Side-chain substitutions in an antibody Fv directed at a bacterial nucleotidyltransferase domain-containing protein

The site on this bacterial nucleotidyltransferase domain-containing protein posed two chemical problems at once. A binder had to cover a helical surface made largely of small and nonpolar side chains, and also accommodate an adjoining loop rich in arginine, proline and glycine. None of the antibodies described here was made or assayed, and all structures and effects on binding are computed predictions.

Target sequence: MKAEDNPMNRCAGFREPLSLFRYTAEQREEILAALKGVLAAQPEVVFAYAYGSFLENRPFRDIDVGIYVTVEDERRAASLALDTATTLEAAVRCLFMREPRGVSGENCPCLRCPPVDVRVLNWAPVSFCYHVLRGRLLFSRDEDVRARWAERVISCYLDSRPLRHRALKEAMLSWT

Starting Fv sequence: VH: EVKLEESGGGLVQPGGSMKLSCAASGFDVSDESVDWVRQSPEKGLEWVAEIRQILPYLAIHYAESVKGRFTVSRDDSKSSVYLQMNSLRAEDTGIYYCSGGYLEYWGQGTLVTVSA VL: QVVLTQSPGIMSASPGEKVTITCSASSSVDTIYWFQQKPGTSPKLWIYSTSNLASGVPARFRGSGSGTSYSLTISRMEAEDAATYYCQQYELGSLTFGGGTKLEIK

Structure prediction before any mutation:
Amino acid sequence: MKAEDNPMNRCAGFREPLSLFRYTAEQREEILAALKGVLAAQPEVVFAYAYGSFLENRPFRDIDVGIYVTVEDERRAASLALDTATTLEAAVRCLFMREPRGVSGENCPCLRCPPVDVRVLNWAPVSFCYHVLRGRLLFSRDEDVRARWAERVISCYLDSRPLRHRALKEAMLSWT
Amino acid sequence: EVKLEESGGGLVQPGGSMKLSCAASGFDVSDESVDWVRQSPEKGLEWVAEIRQILPYLAIHYAESVKGRFTVSRDDSKSSVYLQMNSLRAEDTGIYYCSGGYLEYWGQGTLVTVSA
Amino acid sequence: QVVLTQSPGIMSASPGEKVTITCSASSSVDTIYWFQQKPGTSPKLWIYSTSNLASGVPARFRGSGSGTSYSLTISRMEAEDAATYYCQQYELGSLTFGGGTKLEIK
């Protein structure tokens, strides 16, 4: 059945189904290098992590990036994150869609270009930051700031979860 | 006007080395894509390498047949791109083109012959 | 690692005849580029992004296709169209050309 003859395509609702993406390990490393280059060129970004299923050898829906910024205004930081996501998506597109100068990407969709989601880490919940920490460090402009942030996240994560606290306490008692 | 000019080709023995140059004008190599493409009667057009600027990331890739033997580089001050070819084999024989703007602009090519 | 297979390898066409050259990809690709090359000259970008004619390309040329199947069509063959045509695709880190189709005028 051709796509134009499929009634489900003509009657699809407001949103298209989410795409699943898959990269080889080499493609993943090239994408990570490009993300690093873009983020490092933004002076307001102190450090950044990639995280989530994009880093795993399995299908994924988007590329997740966490940024820690020098911007003190939370609204301005959120705006920076949105602009950064757009720039990162453009960089990914350029890796896959070698287009002549002046050709708009909007007329040639990139079927292998996932959305990029950028989140600000400065005010994010501890459990989220701990999840981000388990990802991949893309770059750091100030390792003292990043190391202190990481230490605080780990410390607060271990202290703030009663189940984790109980499990750790029980594990420590078994050592004696 | 965009102009690309390859040089450095010639006769070389198997196992030898050679460096090709691509001089560009009307085209900013520091802000664009440059590819090396070779051509032989046996294989037709065969991509060799890319070097391209994806702000500020520099993407460099090689065809599997030349990986580890060839190195592409760029000298922005000379508006030039280079292809260093080592451990040359008979199958590397062909006309080598440099091409810019995602294969939109082509030089005239330089002949490389790898023969004993 | 995408292999492009062009068909036919060689063909002849009379003036005014419709010509179709195909390019088949071993796996789905986003887009295909076409190049024209005449003996003793460098390749020329002919069709970009599957269906867009490069500057100076006559309107009798058309590109089409999607997924794994692409084609270049000449609505009415002219003598100057005799050349070798190559399709090309890019996957991140790997750029490949088809084997070429030599088009001759009868």

Binder residues are marked HC (heavy chain) or LC (light chain) and are numbered sequentially along each chain, without an antibody numbering scheme. In the starting model, CDR-H2 lay against the target helices, HC Asp35 and HC Glu50 formed salt bridges with target Arg98, and CDR-H3 and the light chain met the loop. Each candidate was built on, and compared with, the best design to that point, termed the parent sequence.

The first candidate, HC G101N with HC E104Q in CDR-H3, was predicted to be beneficial. HC Gly101 had made no persistent contact, whereas asparagine rested against target Pro100 and Arg101 and hydrogen-bonded to the Arg101 backbone. HC Gln104, like the glutamate before it, only grazed the loop, and LC Tyr48 lost contact with target Pro100. The new hydrogen bond was a plausible source of the gain, although neither substitution was examined alone. Both entered the parent sequence.

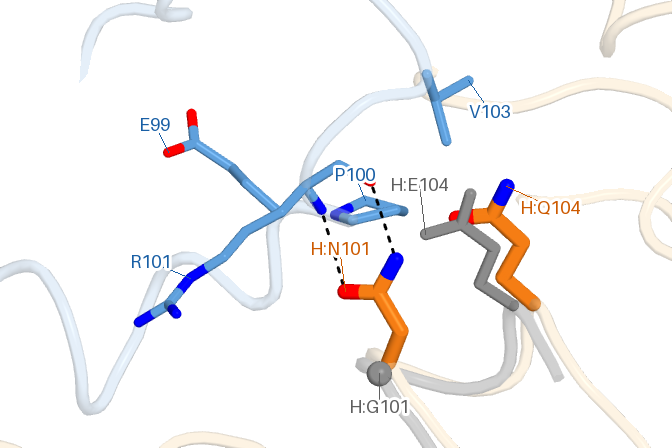
HC G101N and HC E104Q near target Glu99, Pro100, Arg101 and Val103, with old side chains in gray, new ones in orange and target residues in blue. Dashes in these pictures mark polar contacts in a single prediction; some don't hold up in repeat predictions, and the text doesn't count them.

Combining HC D35G, LC D30G and LC Y33F was predicted to be strongly deleterious, and the candidate was discarded. In the parent, HC Asp35 and LC Asp30 had paired with target Arg98 and Arg112, respectively, and LC Tyr33 had hydrogen-bonded to the Arg98 backbone. The substitutions removed both carboxylates and the tyrosine hydroxyl. No reliable complex was obtained, so weakened anchoring of Arg98 remained an inference.

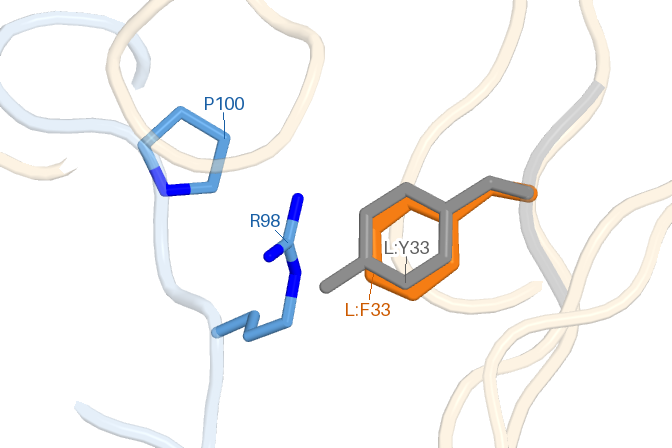
LC Y33F beside target Arg98 and Pro100, with the candidate superposed on the earlier design's pose.

HC P56A, in CDR-H2, came out far ahead in the prediction. Proline had pressed against target Gly37, Val38 and Ala41, while alanine only brushed Gly37 and Ala41. The neighboring HC Leu55 gained contact with Val38, and LC Asp30 lost its salt bridge to target Arg112. Removing the rigid proline ring may have let CDR-H2 settle more comfortably against the helix. The substitution was carried forward.

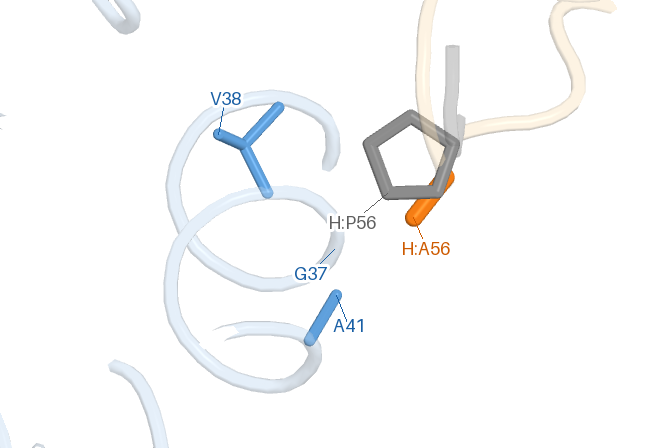
HC P56A opposite target Gly37, Val38 and Ala41.

The candidate carrying HC I54Y, LC D30S and LC Y90L fell far behind in the prediction and was not kept. HC Ile54 had fitted against target Ala91, Cys94 and Leu95, LC Asp30 had touched Met97, and LC Tyr90 had lain against Phe96 and Arg98. The altered Fv could not be placed with confidence. Tyrosine may have crowded the isoleucine's patch, or leucine may have replaced the LC aromatic ring poorly.

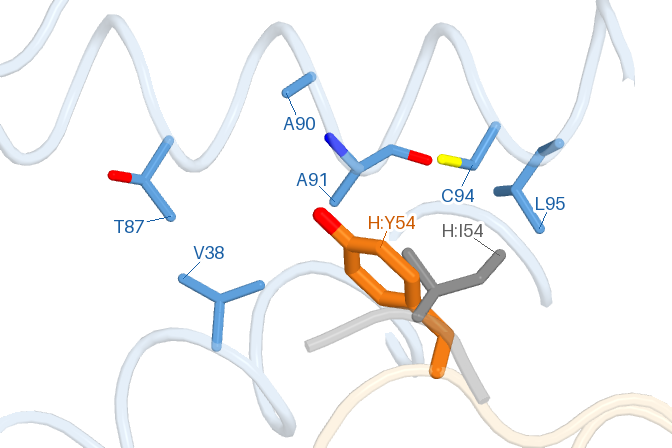
HC I54Y with target Val38, Thr87, Ala90, Ala91, Cys94 and Leu95.

HC E50V, HC R52I and HC A59L together were predicted to be severely deleterious, leaving the parent sequence unchanged. HC Glu50 had formed a salt bridge with target Arg98, HC Arg52 had hydrogen-bonded to the backbone of target Cys94 and Leu95, and HC Ala59 had lightly touched target Glu30 and Leu95. No dependable pose emerged, but aliphatic side chains could have supplied neither the charge pairing nor the hydrogen bonds.

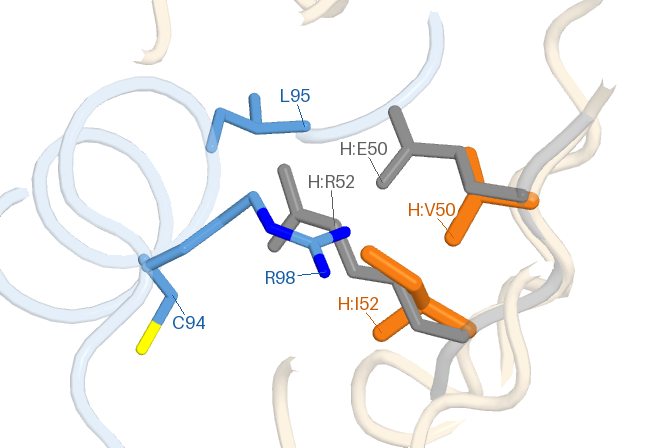
HC R52I and HC E50V near target Cys94, Leu95 and Arg98, with the candidate superposed on the earlier design's pose.

On its own, HC A56Y came out far behind in the prediction and was rejected. Despite its size, tyrosine only grazed target Ala41, and alanine's light contact with Gly37 disappeared. HC Leu55 left target Val38 and HC Asp31 lost a salt bridge to target Arg101, although the LC Asp30 bridge to Arg112 returned. This suggested that a bulky ring could not be accommodated against the helix without shifting the binder.

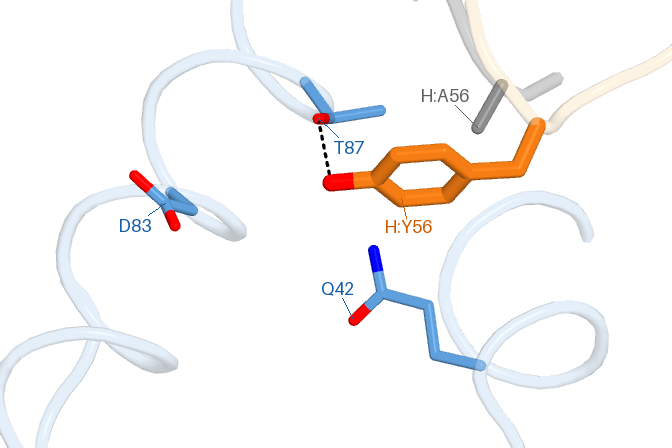
HC A56Y with target Gln42, Asp83 and Thr87, the earlier binder being superposed on the new pose.

The set HC A56L, HC Y57F and LC S28A was predicted to be highly deleterious and was dropped. Leucine made firmer contact with target Ala41 than alanine had. Phenylalanine stayed against target Ala33 and Ala34 but lost the tyrosine's hydrogen bond to Glu30 and its packing with Glu30 and Leu95. LC Ala28 gave up a marginal contact with target Arg112, and LC Tyr33 left Pro100. Bulk at HC position 56 and the missing hydroxyl were both plausible causes.

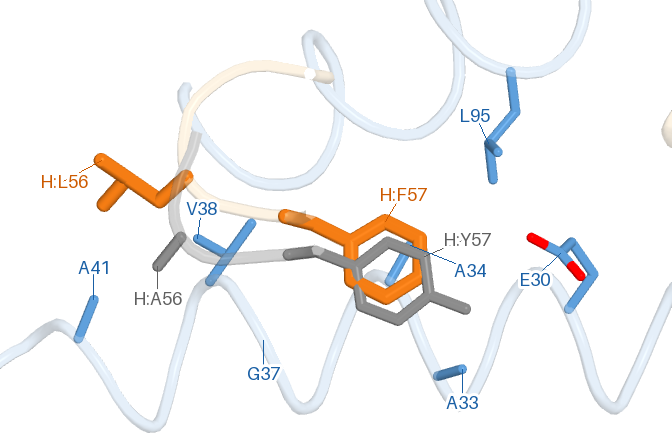
HC Y57F and HC A56L with target Glu30, Ala33, Ala34, Gly37, Val38, Ala41 and Leu95.

LC T31R, LC S49L and LC L92I were jointly predicted to be neutral. LC Thr31 and LC Ser49 had only skimmed target Cys108. The new arginine hydrogen-bonded to the backbone of target Phe96 and lay against Met97, while the new leucine brushed Met97 and Glu99. LC Ile92 retained target Glu30, Leu95 and Phe96 but lost Gln27. Elsewhere, HC Leu55 gained contacts while HC Tyr57 and LC Asp30 lost some. Gains and losses may have cancelled, and the parent sequence was retained.

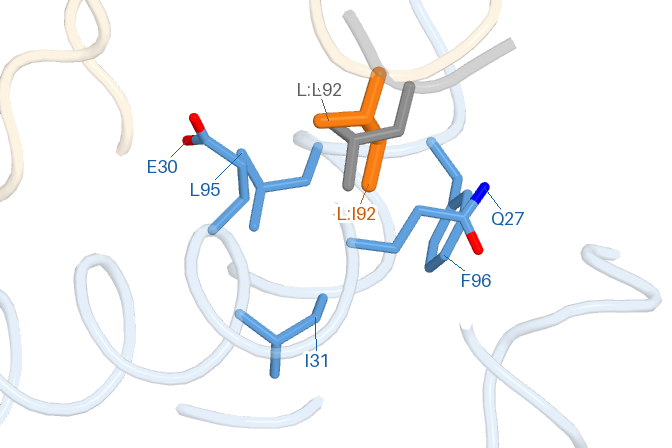
LC L92I with target Gln27, Glu30, Ile31, Leu95 and Phe96.

With HC L55I, HC Y57F and LC Y90W, the candidate came out far behind in the prediction and was set aside. HC Leu55 had contacted target Val38, HC Tyr57 had hydrogen-bonded to Glu30, and LC Tyr90 had rested on Phe96 and Arg98. The new binding geometry was too uncertain to interpret. The tyrosine hydroxyl was again missing, but branching at HC position 55 or the larger LC ring could also have interfered.

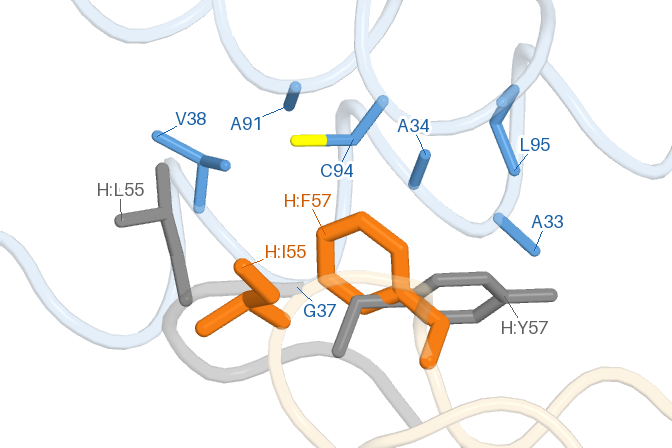
HC Y57F and HC L55I with target Ala33, Ala34, Gly37, Val38, Ala91, Cys94 and Leu95.

Pairing HC R52W with the framework substitution LC Y48S was predicted to be strongly deleterious, and neither was adopted. Tryptophan covered target Cys94, Leu95 and Arg98 and removed a like-charge approach to Arg98, but it lost the arginine's backbone hydrogen bonds. LC Ser48 scarcely reached target Val103 and Ser104, where tyrosine had packed and bonded to the Ser104 backbone. New hydrogen bonds from HC Ser33 to target Arg98 and from LC Tyr90 to the Leu95 backbone apparently did not compensate.

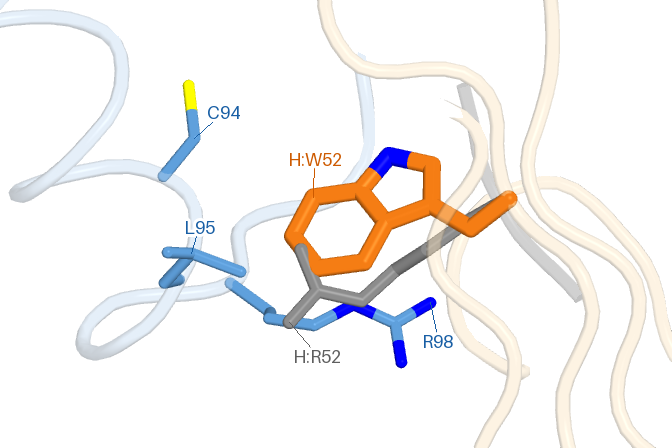
HC R52W beside target Cys94, Leu95 and Arg98.

HC Y102V, in CDR-H3, came out level with the parent sequence in the prediction and was not carried forward. Valine contacted target Arg98, Glu99 and Pro100, as tyrosine had, and LC Asp30 regained its salt bridge to Arg112. The aromatic ring and hydroxyl therefore appeared dispensable here.

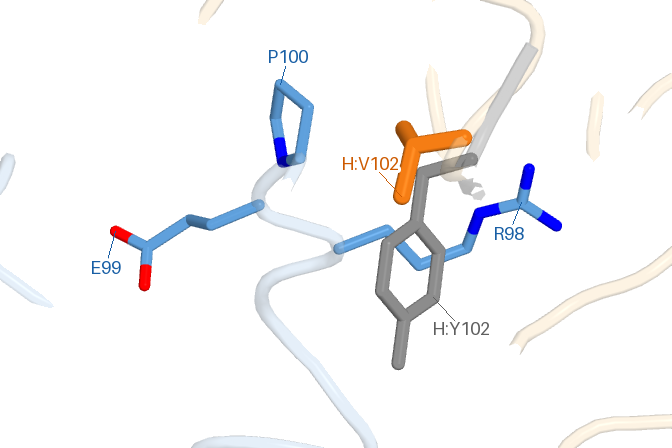
HC Y102V against target Arg98, Glu99 and Pro100.

The double substitution HC E32Y and HC R52Y was predicted to be deleterious and was discarded. HC Tyr32 still lay against target Arg101 but lacked the glutamate's salt bridge. HC Tyr52 touched target Arg98 without reproducing the bonds to the Cys94 and Leu95 backbone. The salt bridges from HC Asp31 to Arg101 and HC Asp35 to Arg98 also disappeared. Hydrogen bonds formed elsewhere, but seemingly did not offset the lost polar contacts.

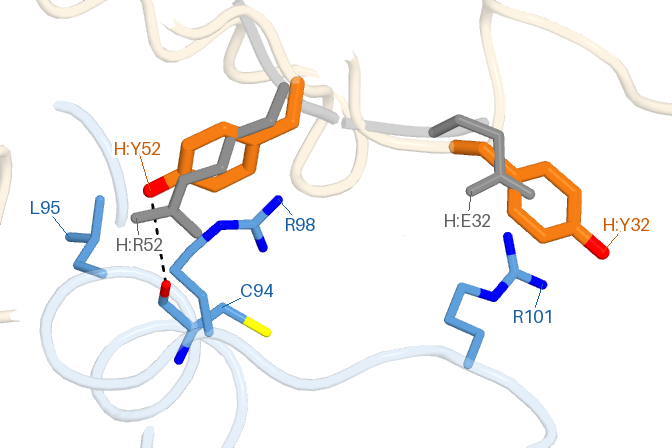
HC R52Y and HC E32Y with target Cys94, Leu95, Arg98 and Arg101.

HC D31T, HC L55F and HC Q104L together came out ahead in the prediction. Threonine gave up the aspartate's salt bridge and backbone hydrogen bond with target Arg101. HC Phe55 lay across target Thr87, Ala90 and Ala91, whereas leucine had contacted Val38. HC Leu104 settled against target Pro100 and Val103, which glutamine had only grazed. Added nonpolar burial may have outweighed the lost polar contacts, though no single substitution could be credited. All three joined the parent sequence.

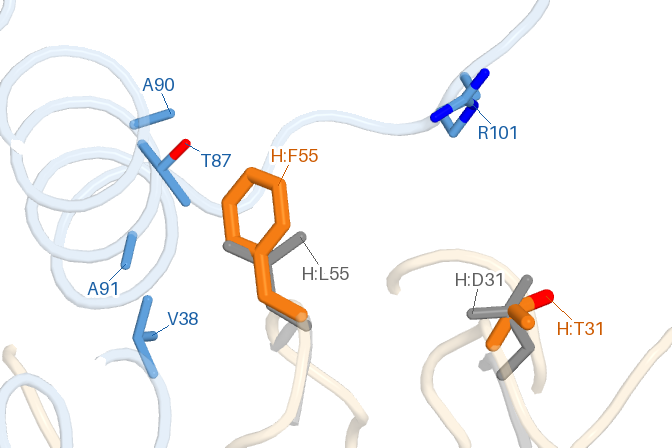
HC L55F and HC D31T with target Val38, Thr87, Ala90, Ala91 and Arg101.

A candidate with HC E32Q, HC R52W and LC Y48L was predicted to be deleterious and was not retained. HC Gln32 lost an already faint contact with target Arg101, and HC Trp52 met Arg98 but lacked the bonds to the Cys94 and Leu95 backbone. LC Leu48 contacted target Pro100 and Val103, yet could not replace the tyrosine's hydrogen bonds to the Ser104 and Gly105 backbone. Despite some extra CDR-H2 packing, nonpolar contact again seemed a poor exchange for such bonds.

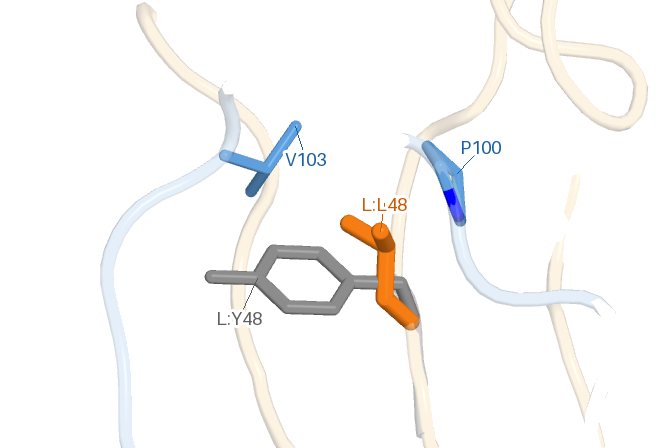
LC Y48L near target Pro100 and Val103, with the earlier binder superposed on the new pose.

HC E50Q, HC Y57N and HC N101Y put the candidate far behind in the prediction, so the parent sequence stood. Glutamine removed a charge partner of target Arg98, asparagine removed the ring that had spanned Ala33 and Ala34 to reach Glu30, and tyrosine replaced the residue bonded to the Arg101 backbone. With no trustworthy model of the complex, the loss could not be apportioned.

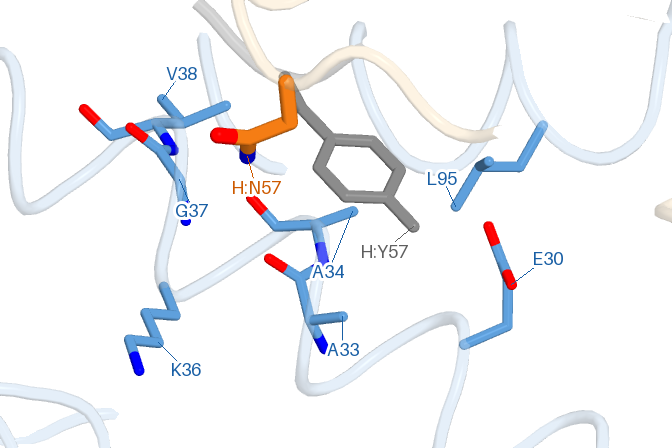
HC Y57N with target Glu30, Ala33, Ala34, Lys36, Gly37, Val38 and Leu95, the candidate being superposed on the earlier design's pose.

The single substitution HC Y102I was predicted to be neutral and was not adopted. Isoleucine preserved the tyrosine's contacts with target Arg98, Glu99 and Pro100, although HC Arg52 lost its bond to the Leu95 backbone and HC Leu104 left Val103. As with valine, a branched aliphatic side chain seemed sufficient.

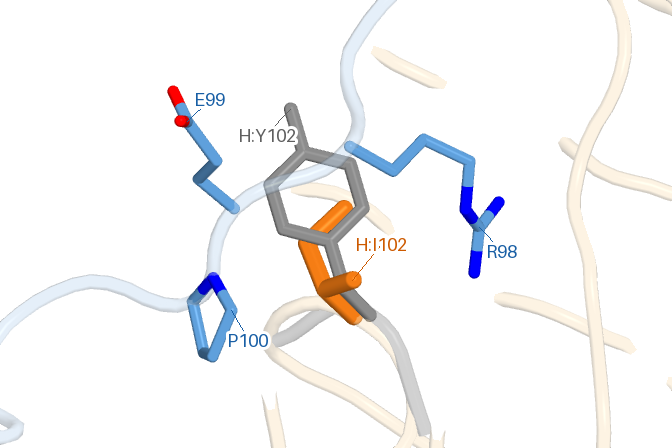
HC Y102I against target Arg98, Glu99 and Pro100.

HC F55M with HC N101D came out behind in the prediction and was rejected. Methionine kept the phenylalanine's contacts with target Thr87, Ala90 and Ala91 and added Val38. Aspartate kept the asparagine's contacts and added a hydrogen bond to the target Gly102 backbone. Those changes did not explain the decline. Losses in the light chain may have mattered, as LC Tyr33 left target Pro100, LC Tyr48 lost its bond to Ser104 and LC Glu91 its salt bridge to Arg112.

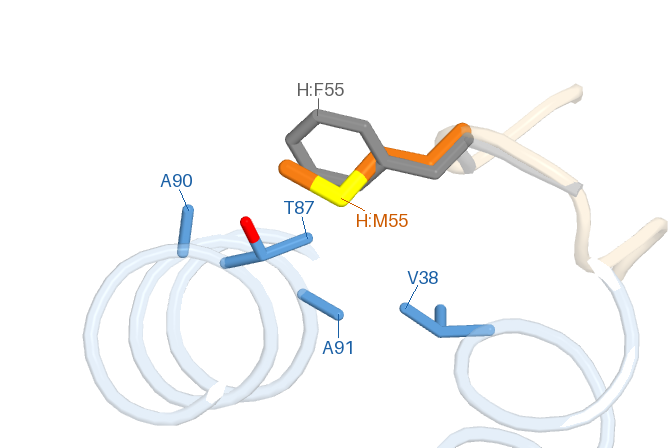
HC F55M with target Val38, Thr87, Ala90 and Ala91.

The best design overall was thus the parent sequence established by HC D31T, HC L55F and HC Q104L. It differed from the start by HC D31T, L55F, P56A, G101N and E104L, with the light chain unchanged. It came out far ahead of the starting Fv in the prediction, and its interface was modelled with confidence.

Final Fv sequence: VH: EVKLEESGGGLVQPGGSMKLSCAASGFDVSTESVDWVRQSPEKGLEWVAEIRQIFAYLAIHYAESVKGRFTVSRDDSKSSVYLQMNSLRAEDTGIYYCSGNYLLYWGQGTLVTVSA VL: QVVLTQSPGIMSASPGEKVTITCSASSSVDTIYWFQQKPGTSPKLWIYSTSNLASGVPARFRGSGSGTSYSLTISRMEAEDAATYYCQQYELGSLTFGGGTKLEIK

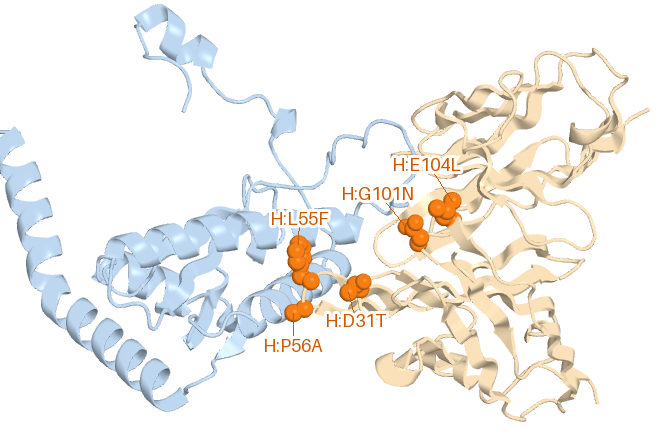
The whole final complex, with the target in pale blue, the binder in pale orange and side chains that differ from the start as orange spheres.

On the target helices, the predictions favored a small residue at HC position 56, where alanine far outperformed both proline and tyrosine. Preferences at most other positions were less certain because they rested on combined substitutions. The favored arrangement had HC Ile54 and HC Phe55 on the nonpolar patch around target Ala91, LC Leu92 against Leu95 and Phe96, and HC Tyr57 and HC His61 hydrogen-bonded to Glu30. HC Arg52 supplied bonds to the backbone of target Cys94 and Leu95, and every candidate replacing it fell behind, despite its proximity to the like charge of Arg98.

Along the target loop, the predictions favored surrounding Arg98 with the carboxylates of HC Asp35 and HC Glu50 and the ring of LC Tyr90. They also favored backbone hydrogen bonds from HC Asn101, LC Tyr33 and LC Tyr48, with nonpolar HC Leu104 against target Pro100 and Val103. HC position 102 accepted tyrosine, valine or isoleucine. LC Asp30 and LC Glu91 paired with target Arg112, although the Asp30 bridge came and went without tracking the outcome. The changes to avoid, according to the predictions, were bulk or proline at HC position 56, removal of the acids around Arg98, and exchange of hydrogen-bonding side chains at HC positions 52 and 57 or LC position 48 for packing alone.